Interviewer: The target is the protein component of ribonuclease P from Chloroflexota: MLRLTSAADFERVQREGRSHAHPLVVLIACRRSAGPREQDVPAFGPPTRCGFAAGKSVGTAVARNRAKRLLREAVRKRAPQLASGWDLIFIARAPLAKVKLGQAQQAVDNLLRRTNVVSSDETGRTDRL

The starting design is a 78-residue minibinder: NGPTPEKEEEERMVERLALGMVLRAQEDARNGLATKHEVLPMKSALRDIHAEEYFRKLLPMINAVVAEVERAQAAAAQ

Where do the two meet?

Designer: The binder's first two helices lie against the target's strands and the neighboring helices and loops. There the target offers a hydrophobic patch, including Val26, Ile28, Ile89 and Ile91, along with basic residues such as Arg18, Lys56, Arg64, Lys68 and Arg93. All the structures and effects discussed here are computed predictions, plausible but untested by experiment.

Interviewer: With the start as the working design, what does R16Y do in the first helix?

Designer: It is predicted to be strongly deleterious. The binder's Arg16 only grazes the target's Gln14, yet with tyrosine there is no reliable bound arrangement. A rigid aromatic ring may fit poorly where a flexible, charged chain sits, but so light a contact doesn't explain the size of the loss.

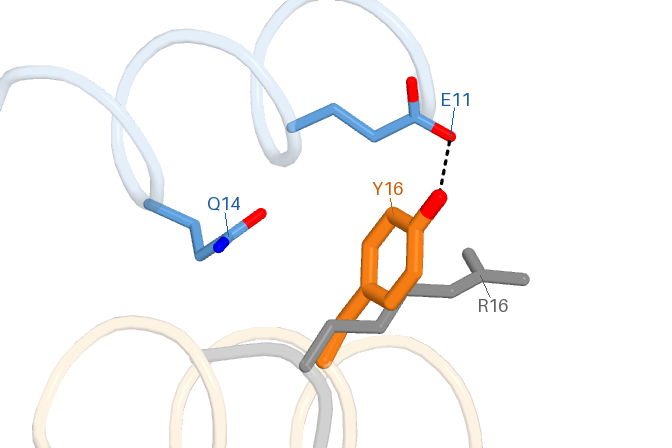
R16Y is shown with the old side chain in gray, the new one in orange, and the target's Glu11 and Gln14 in blue. Dashes in these pictures mark polar contacts in a single prediction; the text goes by what most predictions agree on, which may be fewer bonds.

Interviewer: What about V14S, in the same helix?

Designer: The prediction is again strongly deleterious. The binder's Val14 lightly touches the target's Ala53 and Ile91, and the serine variant cannot be placed with confidence. Valine may shelter the edge of the hydrophobic patch, whereas serine is polar and smaller.

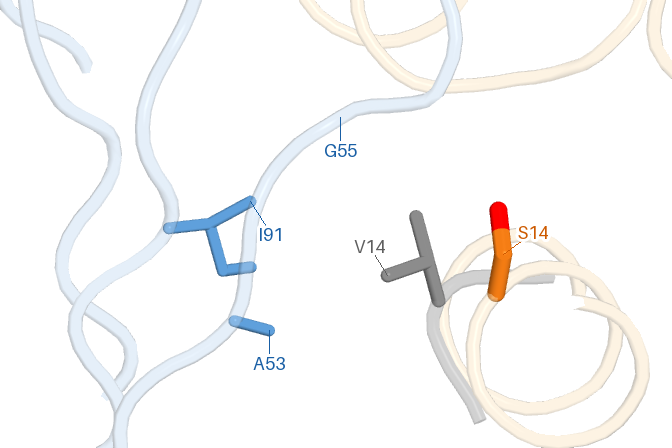
V14S is shown with the target's Ala53, Gly55 and Ile91.

Interviewer: How does I49R fare, in the second helix?

Designer: This change is predicted to be severely deleterious. The binder's Ile49 rests against the target's Ile91 and Arg93, and with arginine the binding geometry becomes uncertain. A long, positive side chain probably suits neither a hydrophobic neighbor nor another arginine.

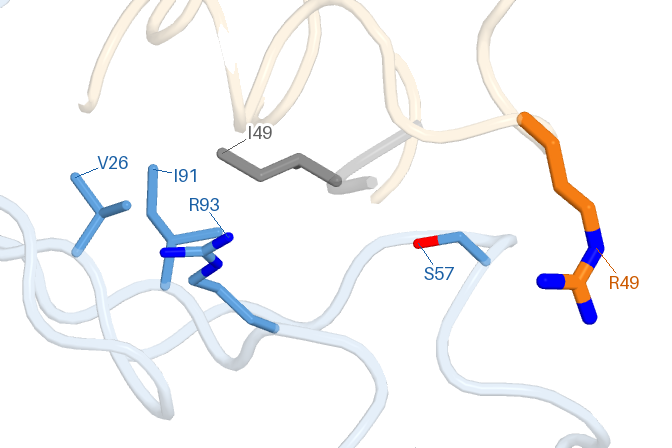
The I49R variant is laid onto the earlier design's pose, beside the target's Val26, Ser57, Ile91 and Arg93.

Interviewer: And A45G, a turn earlier in that helix?

Designer: It comes out as strongly deleterious. The methyl group of the binder's Ala45 sits against the target's Arg93, and without it no dependable complex is predicted. Glycine both removes that surface and tends to loosen helices, so either effect could be responsible.

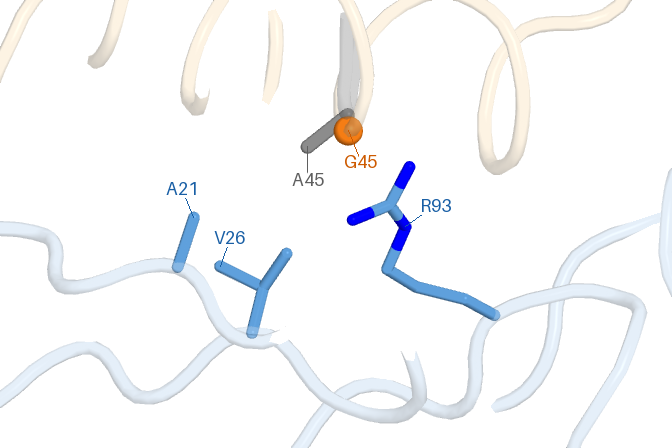
A45G appears with the target's Ala21, Val26 and Arg93.

Interviewer: Back in the first helix, what happens with L19H?

Designer: That step is predicted to be neutral. The binder's Leu19 just brushes the target's Gln14, and histidine makes no lasting contact. Elsewhere, the binder's Lys7 is no longer close to the target's Arg64, with no net gain. Position 19 seems peripheral, and the working design keeps its leucine.

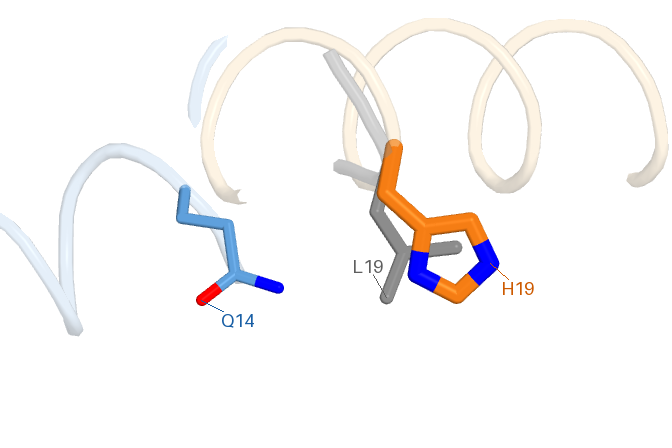
L19H is shown near the target's Gln14.

Interviewer: What does E11I do, further back along that helix?

Designer: Neutral is the prediction here too. The binder's Glu11 lies against the target's Lys56, and isoleucine does the same. That suggests the contact can be made by the carbon part of a side chain, without a negative charge. The change isn't carried forward.

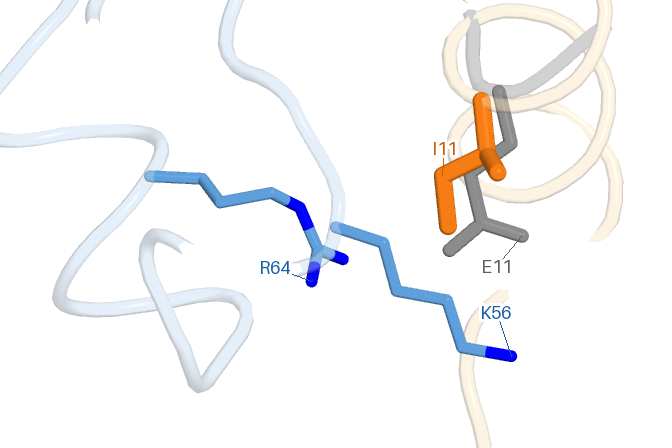
E11I is shown with the target's Lys56 and Arg64.

Interviewer: And M21V, also in the first helix?

Designer: It is predicted to be highly deleterious. The binder's Met21 reaches across the target's Ser19, Val26 and Ile28, while the valine variant finds no convincing position on the target. Hydrophobicity alone seems insufficient. Valine is short and branches next to the backbone, so it probably cannot cover the surface that a long, flexible methionine does.

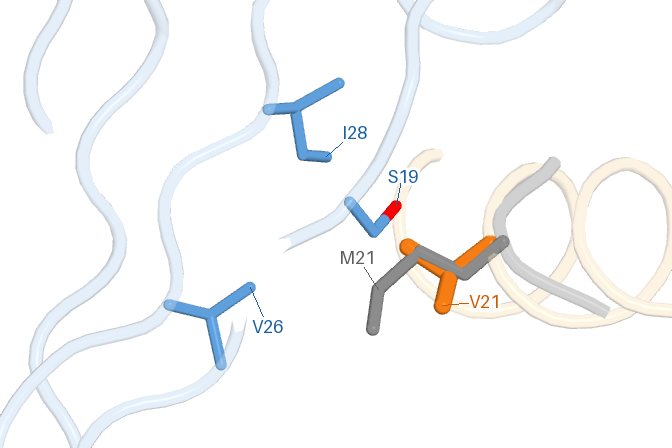
M21V appears beside the target's Ser19, Val26 and Ile28.

Interviewer: What about its neighbor, with G20A?

Designer: A strongly deleterious effect is predicted. The binder's Gly20 makes only slight contact with the target's Gln14, but adding a methyl group leaves the complex in doubt. Alanine normally favors a helix more than glycine does, so a lack of room is a plausible cause, although the contacts don't establish it.

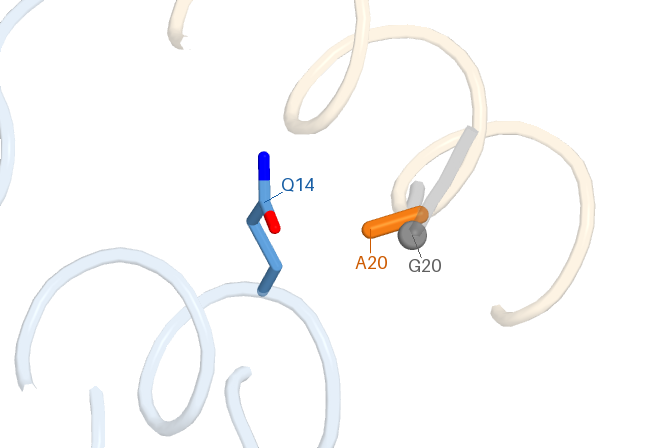
G20A is shown with the target's Gln14.

Interviewer: How does D48F turn out, in the second helix?

Designer: It is predicted to be severely deleterious. The binder's Asp48 lies against the target's Arg93 and forms a salt bridge with it, while its backbone hydrogen-bonds to the target's Ser57. With phenylalanine, no trustworthy bound structure emerges. Losing the charge pairing and adding a bulky ring could both contribute.

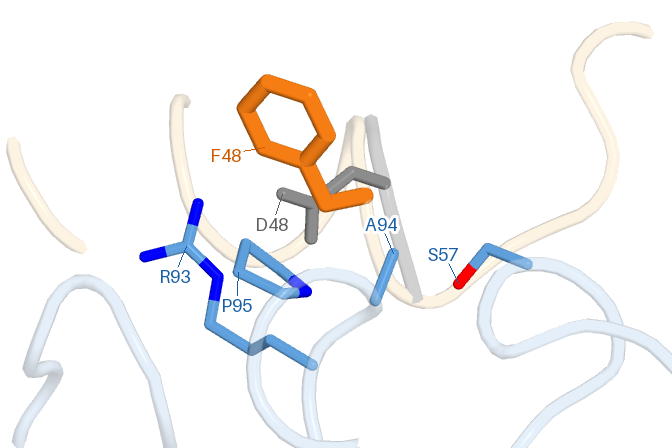
D48F is shown among the target's Ser57, Arg93, Ala94 and Pro95.

Interviewer: And E10M, in the first helix?

Designer: Strongly deleterious, according to the prediction. The binder's Glu10 nestles against the target's Ala53 and Lys68, forms a salt bridge with that lysine, and hydrogen-bonds to the backbone of the target's Ala54. The methionine variant has no reliable placement. Methionine offers similar reach but cannot replace those polar interactions, so the carboxylate is probably what matters.

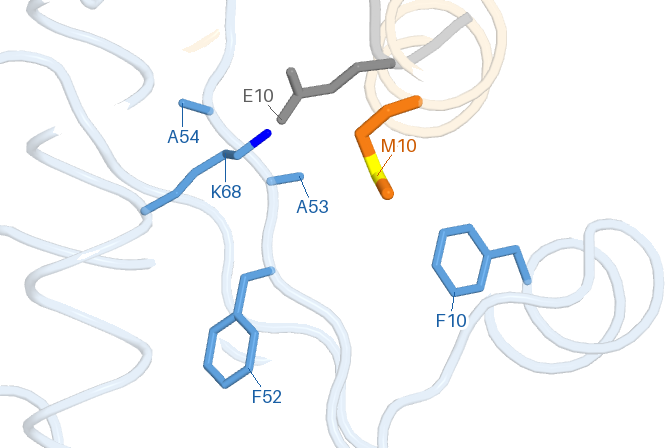
E10M appears with the target's Phe10, Phe52, Ala53, Ala54 and Lys68.

Interviewer: What does P41S do in the second helix?

Designer: It is predicted to be beneficial, and it enters the working design. Proline and serine both merely skim the target's Ala21, and the differences appear elsewhere. The binder's Asp48 gains a backbone-to-backbone hydrogen bond with the target's Ala94, while the binder's Glu10 stops resting on the target's Ala53. Proline constrains a helix and lacks a backbone amide hydrogen, so replacing it may let this one settle better against the target.

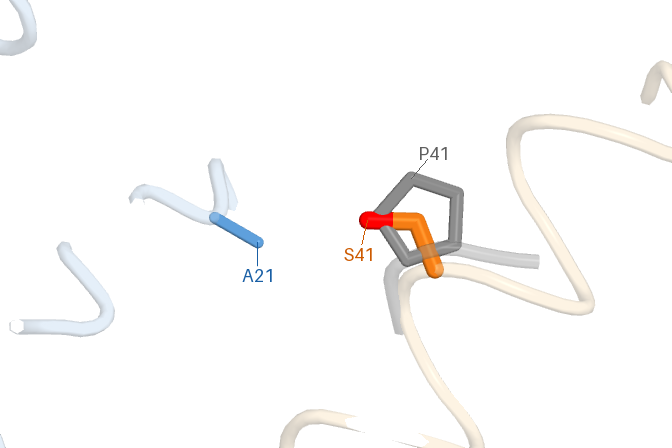
P41S is shown beside the target's Ala21.

Interviewer: With Ser41 in place, what about K7D, early in the first helix?

Designer: The prediction is beneficial, so this change is kept as well. The binder's Lys7 has only glancing contact with the target's Ala61 and Arg64, whereas aspartate forms a salt bridge with Arg64. The likely reason for the gain is that a positive charge near another positive charge gives way to an attractive pair.

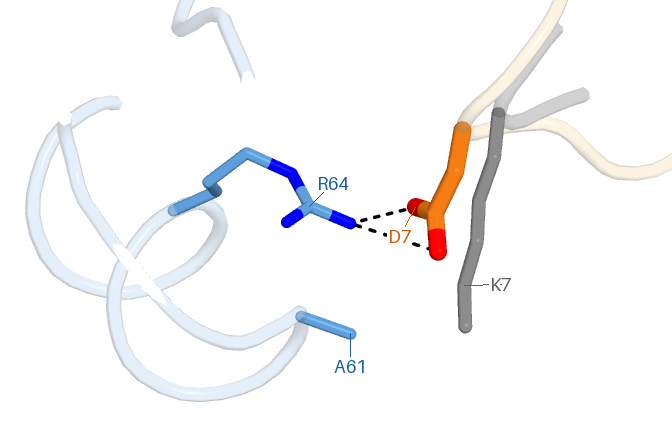
K7D is shown with the target's Ala61 and Arg64.

Interviewer: How does H50L fare, in the loop after the second helix?

Designer: This step is predicted to be beneficial, and Leu50 joins Ser41 and Asp7 in the working design. Histidine and leucine each touch the target's Ser57 only faintly. Next door, the backbone of the binder's Ile49 gains a hydrogen bond to Ser57, while the binder's Asp48 loses its packing against the target's Ala94. The benefit may come from a small adjustment of the local backbone.

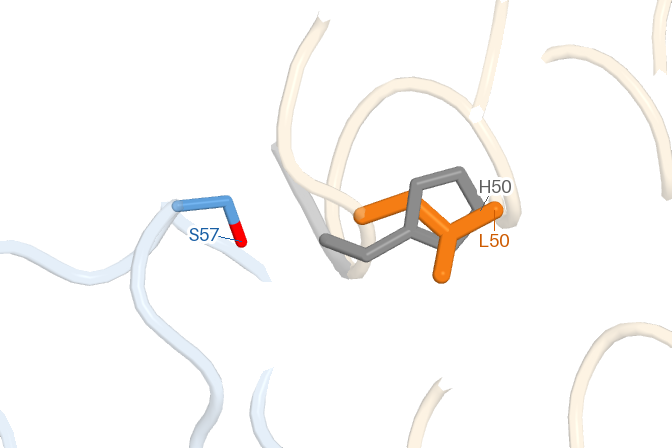
H50L appears near the target's Ser57.

Interviewer: And L50T, at the same position?

Designer: Against the working design, it is predicted to be neutral, so leucine stays. Threonine also just grazes the target's Ser57, and elsewhere the binder's Arg24 comes to lie against the target's Arg18. Since a small polar residue does about as well as leucine, the earlier gain may owe more to removing histidine than to adding a hydrophobic group.

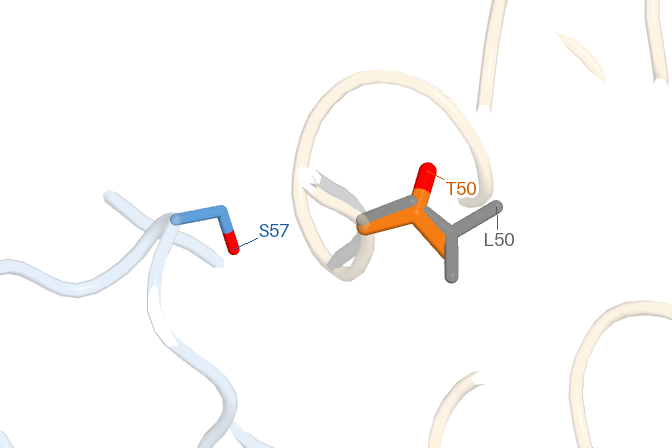
L50T is shown with the target's Ser57.

Interviewer: What happens with I49T, at the end of the second helix?

Designer: It comes out neutral and isn't adopted. Threonine keeps the backbone hydrogen bond to the target's Ser57 but gives up isoleucine's packing against the target's Ile91 and Arg93. Meanwhile the binder's Val14 settles onto Ile91, which may compensate, and the binder's Ser44 loses its hydrogen bond to Arg93. Isoleucine's packing thus seems dispensable here. That points to size or charge as the trouble with arginine, although that change is made in an earlier design.

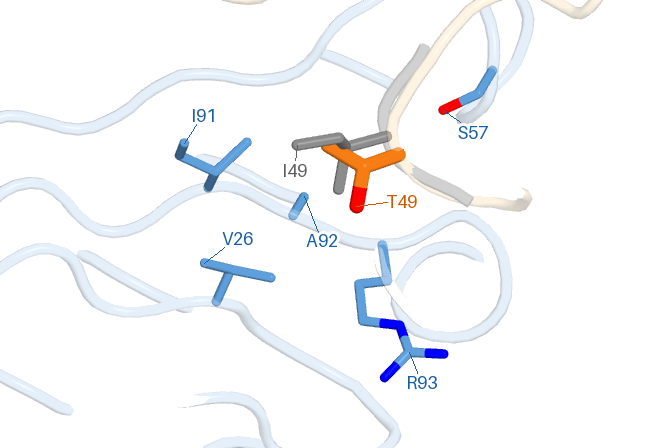
I49T is shown with the target's Val26, Ser57, Ile91, Ala92 and Arg93.

Interviewer: And A67E, in the third helix?

Designer: It is predicted to be neutral. Neither alanine nor glutamate at binder position 67 keeps contact with the target, so the added charge presumably has no partner there. The binder's Arg24 again moves against the target's Arg18, without an evident benefit. The working design retains alanine.

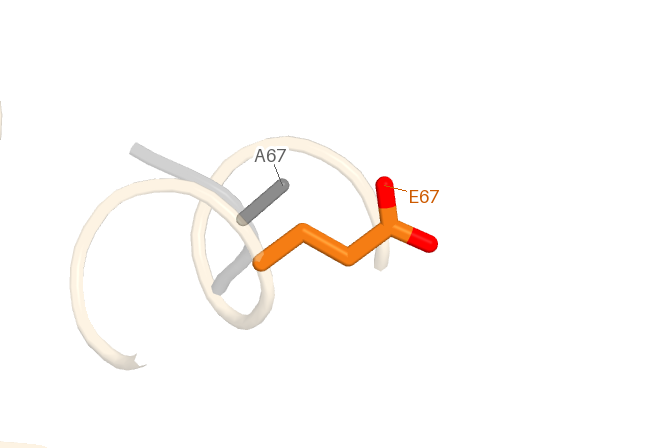
A67E is shown on the binder, with no target residue close enough to be drawn.

Interviewer: Which design is best overall?

Designer: The one carrying P41S, K7D and H50L. It is predicted to be far better than the start, and its interface is modelled with confidence. Its sequence is: NGPTPEDEEEERMVERLALGMVLRAQEDARNGLATKHEVLSMKSALRDILAEEYFRKLLPMINAVVAEVERAQAAAAQ

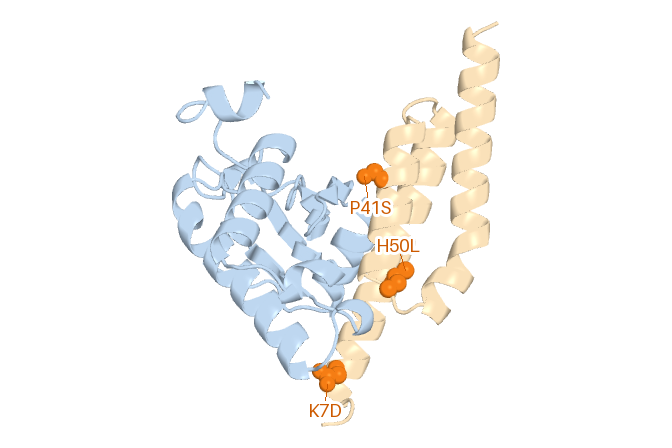
The whole final complex is shown with the target in pale blue, the binder in pale orange, and the side chains that differ from the start as orange spheres.

Interviewer: What does this target want from a binder?

Designer: The predictions favor a hydrophobic center with acidic side chains placed around it. In the center, the binder's Leu17 covers the target's Ile28, Ile89 and Ile91, and the binder's Met21 covers the target's Val26 and Ile28. Position 21 appears to need reach, and position 14 a nonpolar side chain. Around them, the binder's Asp7, Glu10 and Asp48 pair with the target's Arg64, Lys68 and Arg93, respectively. The binder's Glu8 and Asp28 also pair with the target's Lys56 and Arg18, though no step tests those positions or Leu17.

Elsewhere on the binder, the predictions favor keeping Arg16, Gly20 and Ala45, with serine over proline at 41 and leucine or threonine over histidine at 50. Position 49 accepts isoleucine or threonine, and positions 11, 19 and 67 tolerate the changes tried. They disfavor positive side chains facing the target's Arg64 or Arg93, hydrophobic replacements for the acids at 10 and 48, and treating a position as free to change just because its contact looks light.